# Fitting a minibinder to an S1 motif domain

How does a small protein grip a surface that is part oily, part polar and part charged? That is the problem posed by this site on an S1 motif domain-containing protein from Mesorhizobium. Its strands and loops place aromatic rings and leucines close to serines, acids and bases. Covering a hydrophobic group is generally favorable, while stripping water from a polar one carries a cost unless the binder supplies a new partner.

The target sequence: MAWEIADINIGDEVAITVTVLKLLDDGRASVSIPSYGFPHSIPAPKKSKPGDELQLTGEVTRVDEENRKVTVKAGGLITVDADTIIDWTPVRRKKMSLRDEAD

The starting design, an 80-residue minibinder: ESAEELVQKAKESGKAITITEEQAPLLAKEYGAEFVSKKKVKDIPKDGVANIFSLGKVDGKNIYVFFDEKTETYKLKVAN

Computed backbone of the complex, before any changes:
Amino acid sequence: MAWEIADINIGDEVAITVTVLKLLDDGRASVSIPSYGFPHSIPAPKKSKPGDELQLTGEVTRVDEENRKVTVKAGGLITVDADTIIDWTPVRRKKMSLRDEAD
Amino acid sequence: ESAEELVQKAKESGKAITITEEQAPLLAKEYGAEFVSKKKVKDIPKDGVANIFSLGKVDGKNIYVFFDEKTETYKLKVAN
Repeated sequence: MAWEIADINIGDEVAITVTVLKLLDDGRASVSIPSYGFPHSIPAPKKSKPGDELQLTGEVTRVDEENRKVTVKAGGLITVDADTIIDWTPVRRKKMSLRDEAD
Repeated sequence: ESAEELVQKAKESGKAITITEEQAPLLAKEYGAEFVSKKKVKDIPKDGVANIFSLGKVDGKNIYVFFDEKTETYKLKVAN
């Protein structure tokens, strides 16, 4: 299924790949986020090690079509290049079933 | 505003100041950023704050950045 940055709206859910930097005390890992220069932490498997790839999923809070950037809320705010997004789920309001209208 | 100007502003304020998600990476680039345990940090609200990052020190005080979930904004504070 193809998607374009013009199709992404505030409230949609997106996923990006992140890389483990180090394990933290509380079952979380510090991760490197592509295109975003501030560290983030997410829950991680116990056996995670630096260099492992994990998926970060979050809600879109801003879309900048001109610069092809998307801002995502996932325990913090991160701004990434749109081409780093590996999955996209539109907000239900935009994809709501039309069954009720037809019925 | 540069990373140095933001840190000076926070230092002079003595309070947490709001910064943008574009400003947080600028601070990390200039100073570095390292996760610190909430248990080891004083003078920062713990409710609604999942992660606190240390950016080193200025004038013997710690530079902290955190995301405040209640306001959905990053905060910068210079504190002990």

All the structures and binding effects described here are computed, and none has been measured. At each step, a script makes one or two mutations in the template, meaning the best binder so far.

## The aromatic loop and its charged neighbors

The first step combines A33L and F35W in a binder loop. Ala33 rests against the target's Phe38 and Pro39, and Phe35 against its Leu24. Predicted binding is about the same, so the template stays. Leu33 keeps the alanine's partners, while Trp35 reaches target Lys22 as well as Leu24. Elsewhere, binder Tyr74 gains a hydrogen bond to target Tyr36, and binder Ala28 loses touch with Phe38. The gains and losses may simply cancel.

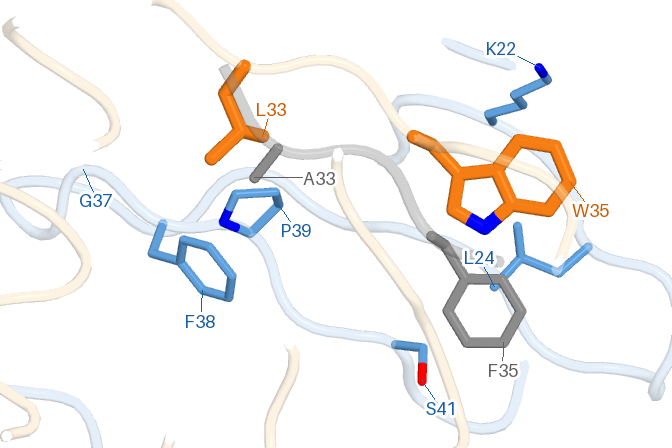
A33L and F35W near target Lys22, Leu24, Phe38 and Pro39, with old side chains in gray, new ones in orange and target residues in blue. In every panel, a dashed line is a polar contact in that particular model; a bond that most other predictions lack is treated as absent in the text.

P25E replaces a proline in the binder's second helix that lies against target Tyr36 and Gly37. The mutation is predicted to impair binding and is dropped. The variant cannot be placed reliably on the target, so any explanation is tentative, but a flexible acid may suit this spot less well than a compact, nonpolar ring.

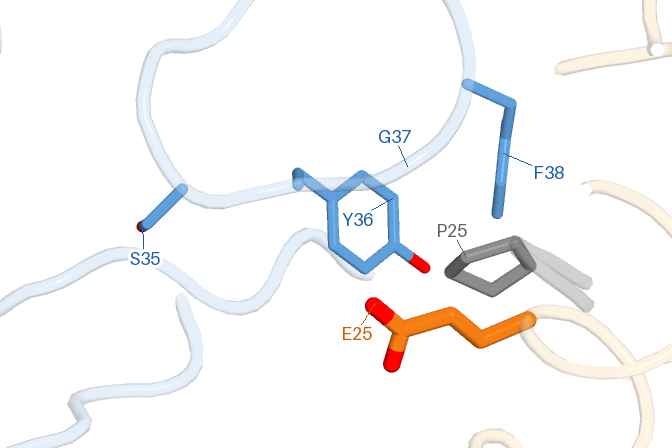
P25E beside target Tyr36, Gly37 and Phe38.

Next come E22L and A33V. Glu22, also in the second helix, forms a salt bridge with target Arg62, and Ala33 touches target Phe38 and Pro39. Together the mutations are predicted to destabilize the complex, and neither is kept. No dependable arrangement emerges. Leucine cannot pair with arginine's charge, which is a plausible cost, though the branched valine could also contribute.

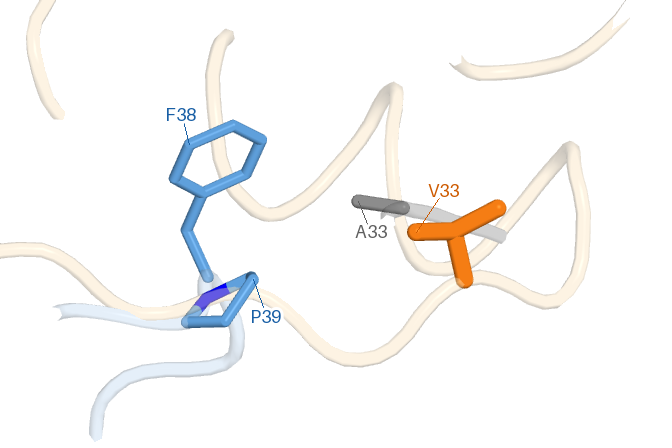
A33V laid onto the template's pose, next to target Phe38 and Pro39.

E21M changes the neighboring acid. Binder Glu21 also pairs with Arg62, leans on target Thr71 and Leu77, and has a backbone hydrogen bond to target Tyr36. Binding is predicted to be essentially unchanged, and the template stands. Met21 keeps the backbone bond and spreads across the target's Tyr36, Thr71, Leu77, Ile78 and Thr79. This broader packing seems to compensate for the lost salt bridge.

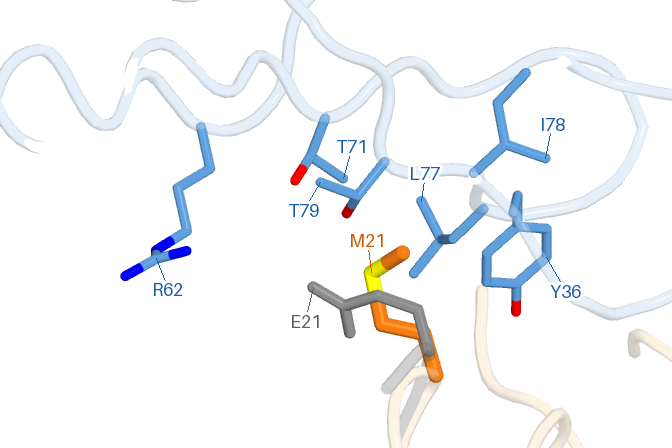
E21M among target Tyr36, Arg62, Thr71, Leu77 and Thr79.

K40R and E72D both preserve charge. Lys40, in a binder loop, has no lasting partner on the target, while Glu72, in the third strand, forms a salt bridge with target Lys73. The pair is predicted to improve binding and enters the template. Asp72 holds the same bridge, Arg40 still lacks a steady contact, and binder Asn51 gains a hydrogen bond to the backbone of target Ser41. A shorter acid may give up less freedom on pairing, but the two effects cannot be separated.

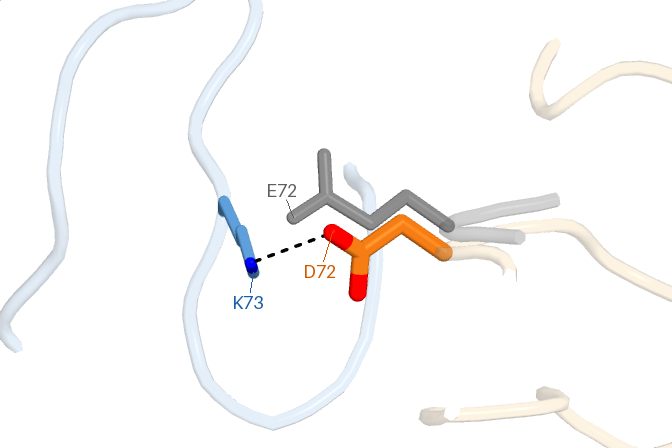
E72D alongside target Lys73.

## The binder's strands, second helix and loop

F53R and F67Y alter rings on the binder's first and second strands. Phe53 covers the target's Phe38, Pro39 and His40, and Phe67 meets its Gly76 and Leu77. This step is predicted to impair binding severely and is discarded. There is no trustworthy structure to inspect. Placing arginine's charge against a largely nonpolar patch is the likelier problem, although tyrosine's hydroxyl may be unwelcome too.

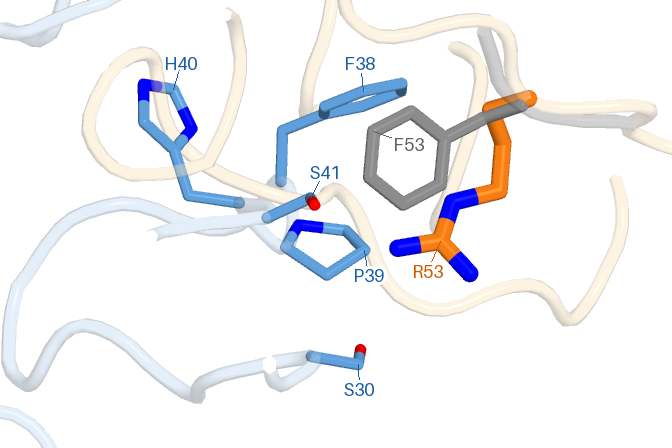
F53R overlaid on the template's pose, with target Phe38, Pro39 and His40.

In the step pairing A24L with D72R, the original residues are a helix alanine touching target Phe38 and the aspartate bridging to target Lys73. A large destabilization of the complex is predicted, leaving the template as it is. The binding geometry is uncertain. Arginine would face a like charge in Lys73, which suggests repulsion, but this step alone says nothing definite about the leucine.

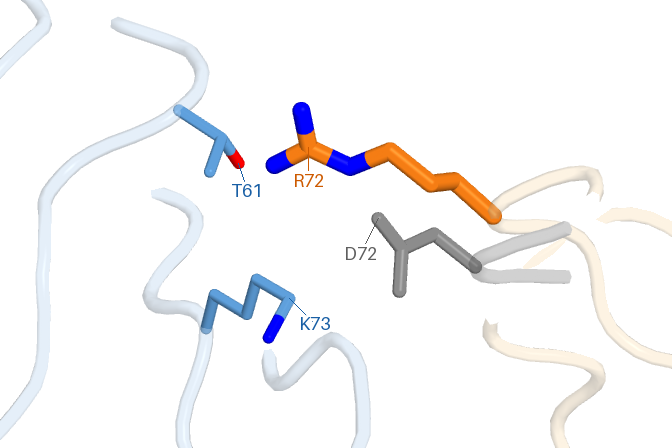
D72R near target Thr61 and Lys73.

E21M and E22R replace both binder acids that pair with target Arg62. In the current template, Glu21 also hydrogen-bonds to target Thr79. The combination is predicted to impair binding and is set aside. Met21 now touches only target Leu77, Arg22 finds no stable partner, and binder Pro25 shifts from target Tyr36 and Gly37 to Phe38. Since E21M alone was tolerated earlier, the charge reversal or the loss of both acids is probably responsible.

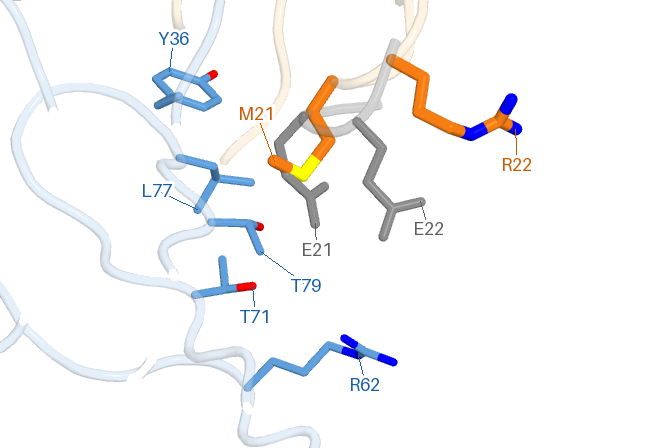
E21M and E22R with target Tyr36, Arg62, Leu77 and Thr79.

F35L shrinks the binder loop residue that now contacts target Leu24 and Ser41. It makes little difference to predicted binding and is not adopted. The contacts move nonetheless: Leu35 settles against the target's Ser30, Pro39, His40 and Ser41, and binder Ser37 reaches target Asp25 and Asp26. Meanwhile, the second helix loses contacts with target Tyr36 and Gly37, perhaps offsetting what the loop gains.

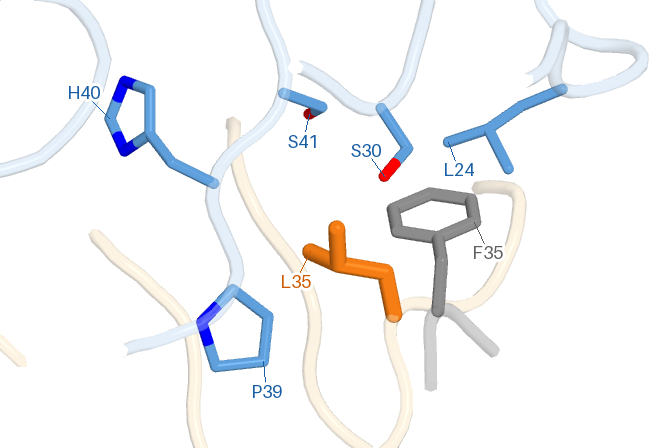
F35L amid target Leu24, Ser30, Pro39, His40 and Ser41.

E21M returns alongside F53E, replacing an acid that faces target Arg62 and the ring over target Phe38, Pro39 and His40. The mutations are predicted to destabilize the complex greatly, so both are left behind. No convincing bound structure results. Given methionine's earlier neutrality, suspicion falls on burying Glu53. Charges of either sign at this position have now accompanied large predicted losses.

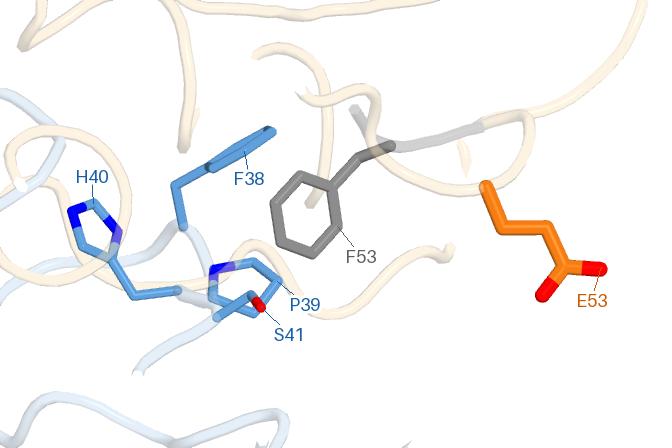
F53E superimposed on the template's pose, beside target Phe38, Pro39 and His40.

F53I puts a branched hydrocarbon in place of that same ring. Predicted binding holds roughly level, and the template keeps its phenylalanine. Ile53 still covers target Phe38 and Pro39 but misses His40, and binder Asn51 loses its hydrogen bonds to the target backbone. Position 53 appears to need hydrophobic character more than aromaticity.

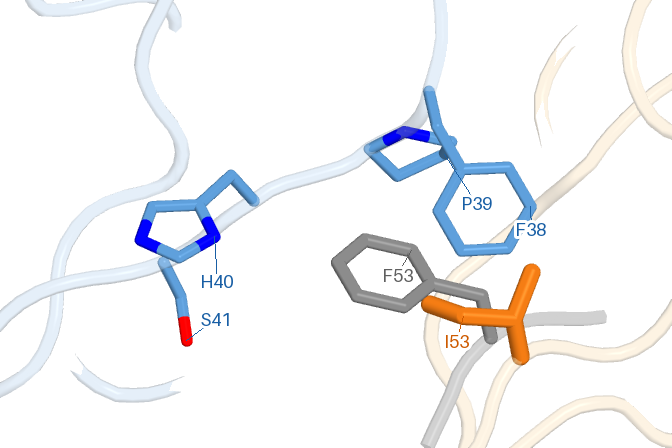
F53I facing target Phe38, Pro39, His40 and Ser41.

With E22S, the only change is to a helix glutamate that pairs with target Arg62. It is predicted to impair binding, and Glu22 stays. The short, neutral serine makes no persistent contact with the target. Because the mutation comes alone, it is the clearest evidence that this salt bridge matters.

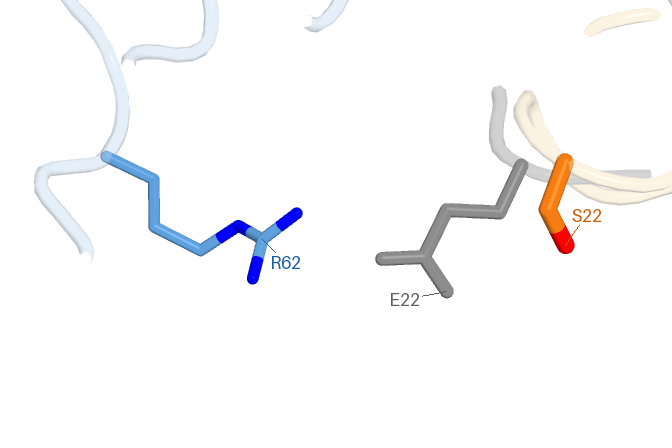
E22S opposite target Arg62.

E22L and V65L then put leucines in place of that glutamate and a second-strand valine touching target Phe38. The complex is predicted to be less stable, and the variant is passed over. Its placement is too uncertain to assign contacts. The missing acid could be enough to explain the result, leaving the effect of Leu65 unknown.

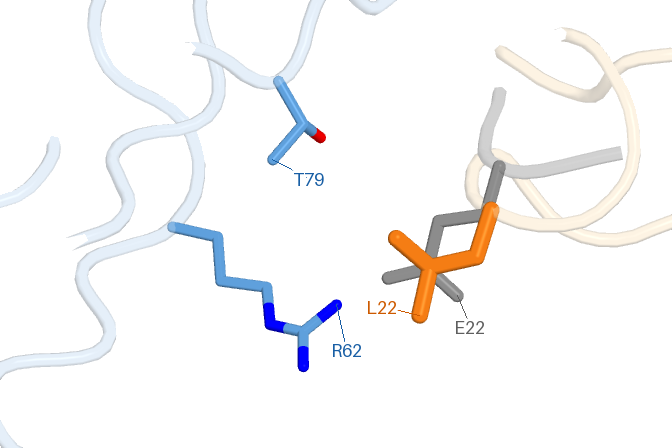
E22L near target Arg62 and Thr79.

N51G and V65Y both lie in the binder's strands. Asn51 hydrogen-bonds to the backbone of target Ser41 and Gly75, while Val65 meets target Phe38. These mutations are predicted to impair binding and are not retained. Gly51 only grazes the target's Arg28 and Ser41, Tyr65 just brushes its Pro39, and binder Ala24 loses contact with Phe38. Lost hydrogen bonds and an awkwardly large ring could both play a part.

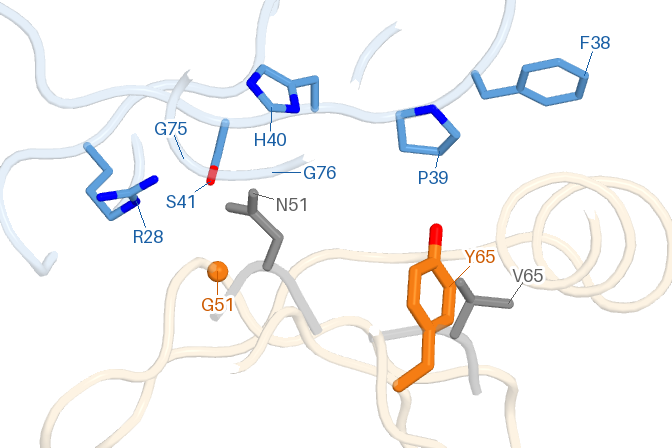
N51G and V65Y with target Arg28, Phe38, Pro39, Ser41 and Gly75.

## Around the target's Ser30, Arg28 and Asp25

A24L is now paired with F35P. Binder Ala24 touches target Phe38, and binder Phe35 lies against the target's Leu24 and Ser41. The step is predicted to improve binding greatly, and the variant becomes the template. The new leucine stays on Phe38, while Pro35 nestles against target Ser30, Pro39, His40 and Ser41. Binder Glu34 gains a salt bridge to target Lys22, and binder Ser37 hydrogen-bonds to target Asp25 and touches Asp26. The second helix lets go of target Tyr36 and Gly37.

F35L produced a similar rearrangement without a predicted benefit, so the difference may come from fuller coverage of Phe38, a stiffer loop or the added salt bridge. Neither mutation can take sole credit. The result also points to D72R as the likely trouble in the earlier pairing with A24L.

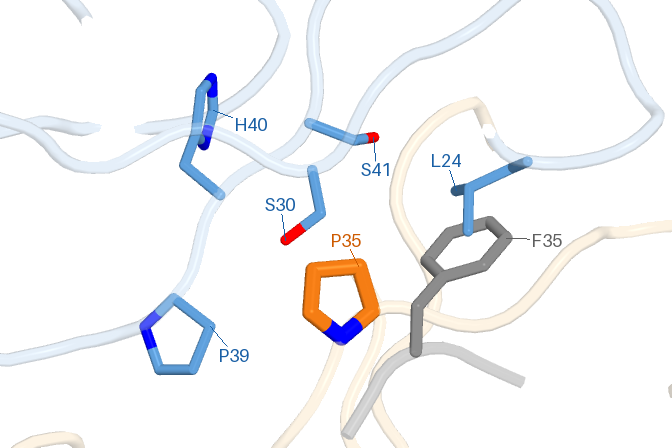
F35P beside target Leu24, Ser30, Pro39, His40 and Ser41.

P35T exchanges the new proline, seated by target Ser30 and Pro39 through Ser41, for a small polar residue. It is predicted to stabilize the complex further and is carried forward. Thr35 still touches Ser30, Pro39 and His40, and adds a hydrogen bond to Ser30 that proline's side chain cannot make. That bond probably explains the gain, which comes even though binder Glu34 loses its bridge to target Lys22.

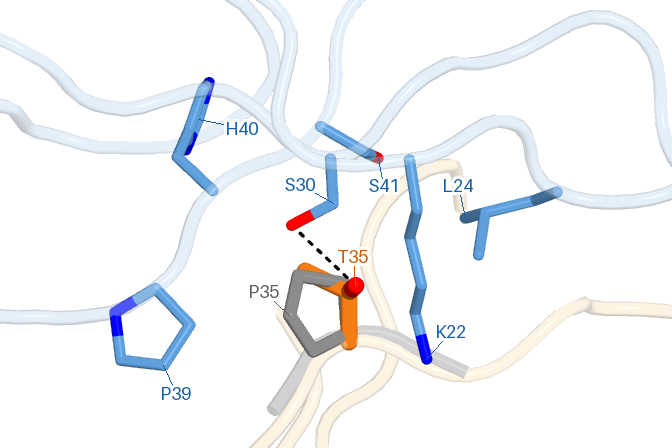
P35T with target Lys22, Ser30, Pro39 and His40.

E21D and A50Y act on separate parts of the binder. By now Glu21 touches target Leu77 and hydrogen-bonds to Thr79 but no longer pairs with Arg62. Ala50, in a loop, makes only glancing contact with target Arg28 and Ser41. Improved binding is predicted, and both mutations join the template. Asp21 restores the Arg62 salt bridge and keeps Leu77, while Tyr50 lies against Arg28 and makes a backbone hydrogen bond to it. Binder Asn51 also gains a hydrogen bond to target His40. Either mutation could supply the benefit, as aromatic rings and acids both make good partners for arginine.

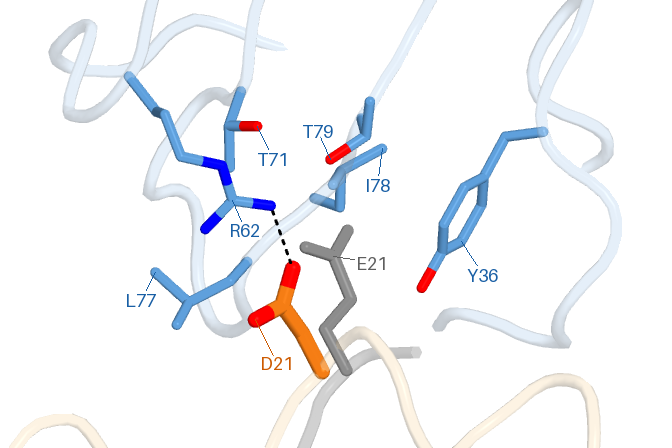
E21D among target Arg62, Thr71, Leu77 and Thr79.

T35P and N51L make two polar binder positions nonpolar. Thr35 hydrogen-bonds to target Ser30, and Asn51 to target His40, Ser41 and Gly75. The pair is predicted to destabilize the complex sharply and is rejected. Pro35 touches the target's Pro39 and Ser41, and Leu51 its His40 and Ser41, but those hydrogen bonds are gone. The return of the bridge between binder Glu34 and target Lys22 apparently cannot make up for polar groups left without partners.

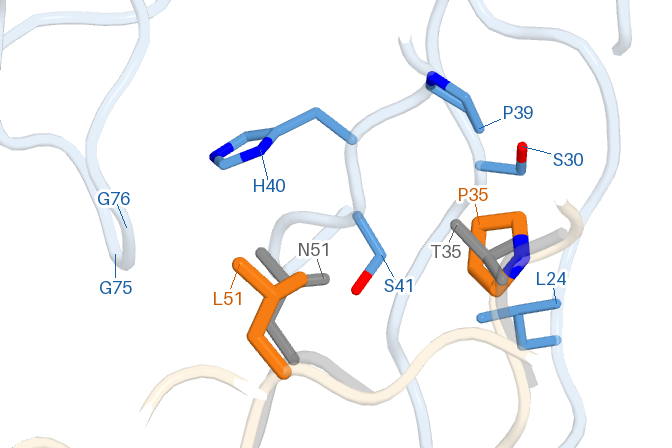
T35P and N51L near target Ser30, Pro39, His40, Ser41 and Gly75.

L24W and S37R enlarge the binder's Leu24, which rests on target Phe38, and its Ser37, which hydrogen-bonds to target Asp25 and touches Asp26. The step is predicted to impair binding, so the template is unchanged. Arg37 forms a salt bridge with Asp25, but Trp24 leaves Phe38 to touch target Pro39 and hydrogen-bond to Tyr36. Binder Ala33 also loses Phe38, and binder Thr35 parts from target Ser30. The added bulk seems to displace contacts worth more than those it creates.

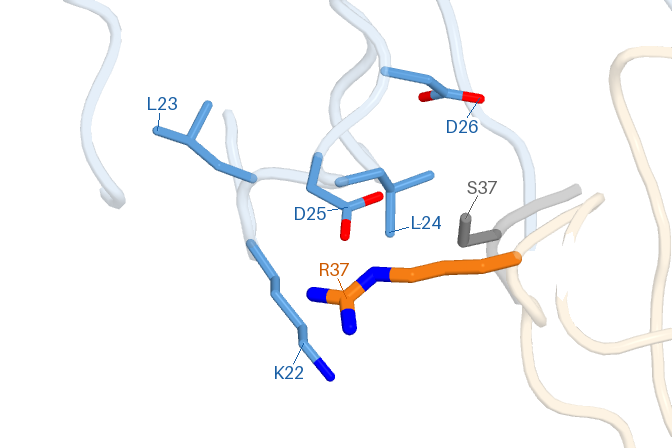
S37R beside target Leu24, Asp25 and Asp26.

## The interface as a whole

The best design is the template formed at the E21D and A50Y step. It carries E21D, A24L, F35T, K40R, A50Y and E72D, and is predicted to bind far better than the starting design, with a confidently modelled interface.

Its sequence: ESAEELVQKAKESGKAITITDEQLPLLAKEYGAETVSKKRVKDIPKDGVYNIFSLGKVDGKNIYVFFDEKTDTYKLKVAN

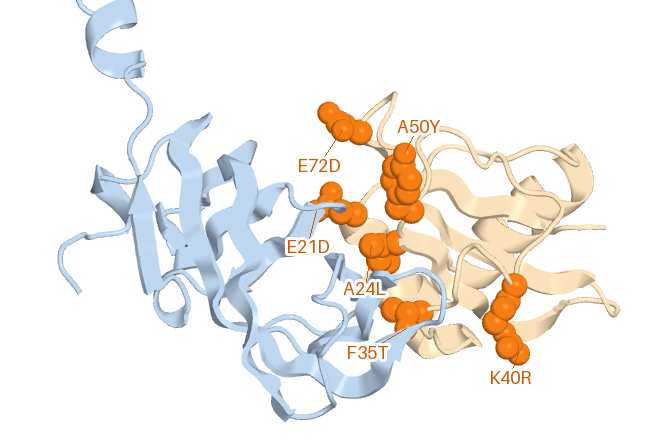
The final complex, with the target in pale blue, the binder in pale orange and side chains that differ from the start as orange spheres.

The predictions favor a hydrophobic center, with binder Leu24, Ala28, Ala33 and Phe53 gathered around target Phe38, and binder Phe67 and Tyr74 covering target Gly76 and Leu77. Isoleucine is tolerated at position 53, whereas variants with a charge there fare very poorly. Variants with large rings at binder positions 24 or 65 also lose ground, though all of these charges and rings came with a second mutation.

Around that center, the predictions favor acids at binder positions 21 and 22 for target Arg62, with the stronger case at 22, and another at 72 for target Lys73. They also favor compact hydrogen-bonding residues: binder Thr35 for target Ser30, binder Asn51 for target His40, Ser41 and Gly75, and, less certainly, binder Ser37 for target Asp25. A tyrosine at binder position 50 may add a hold on target Arg28. The changes they discourage are burying a charge in the center, facing the target's Arg62 or Lys73 with a positive side chain, and trading well-placed hydrogen bonds for nonpolar bulk.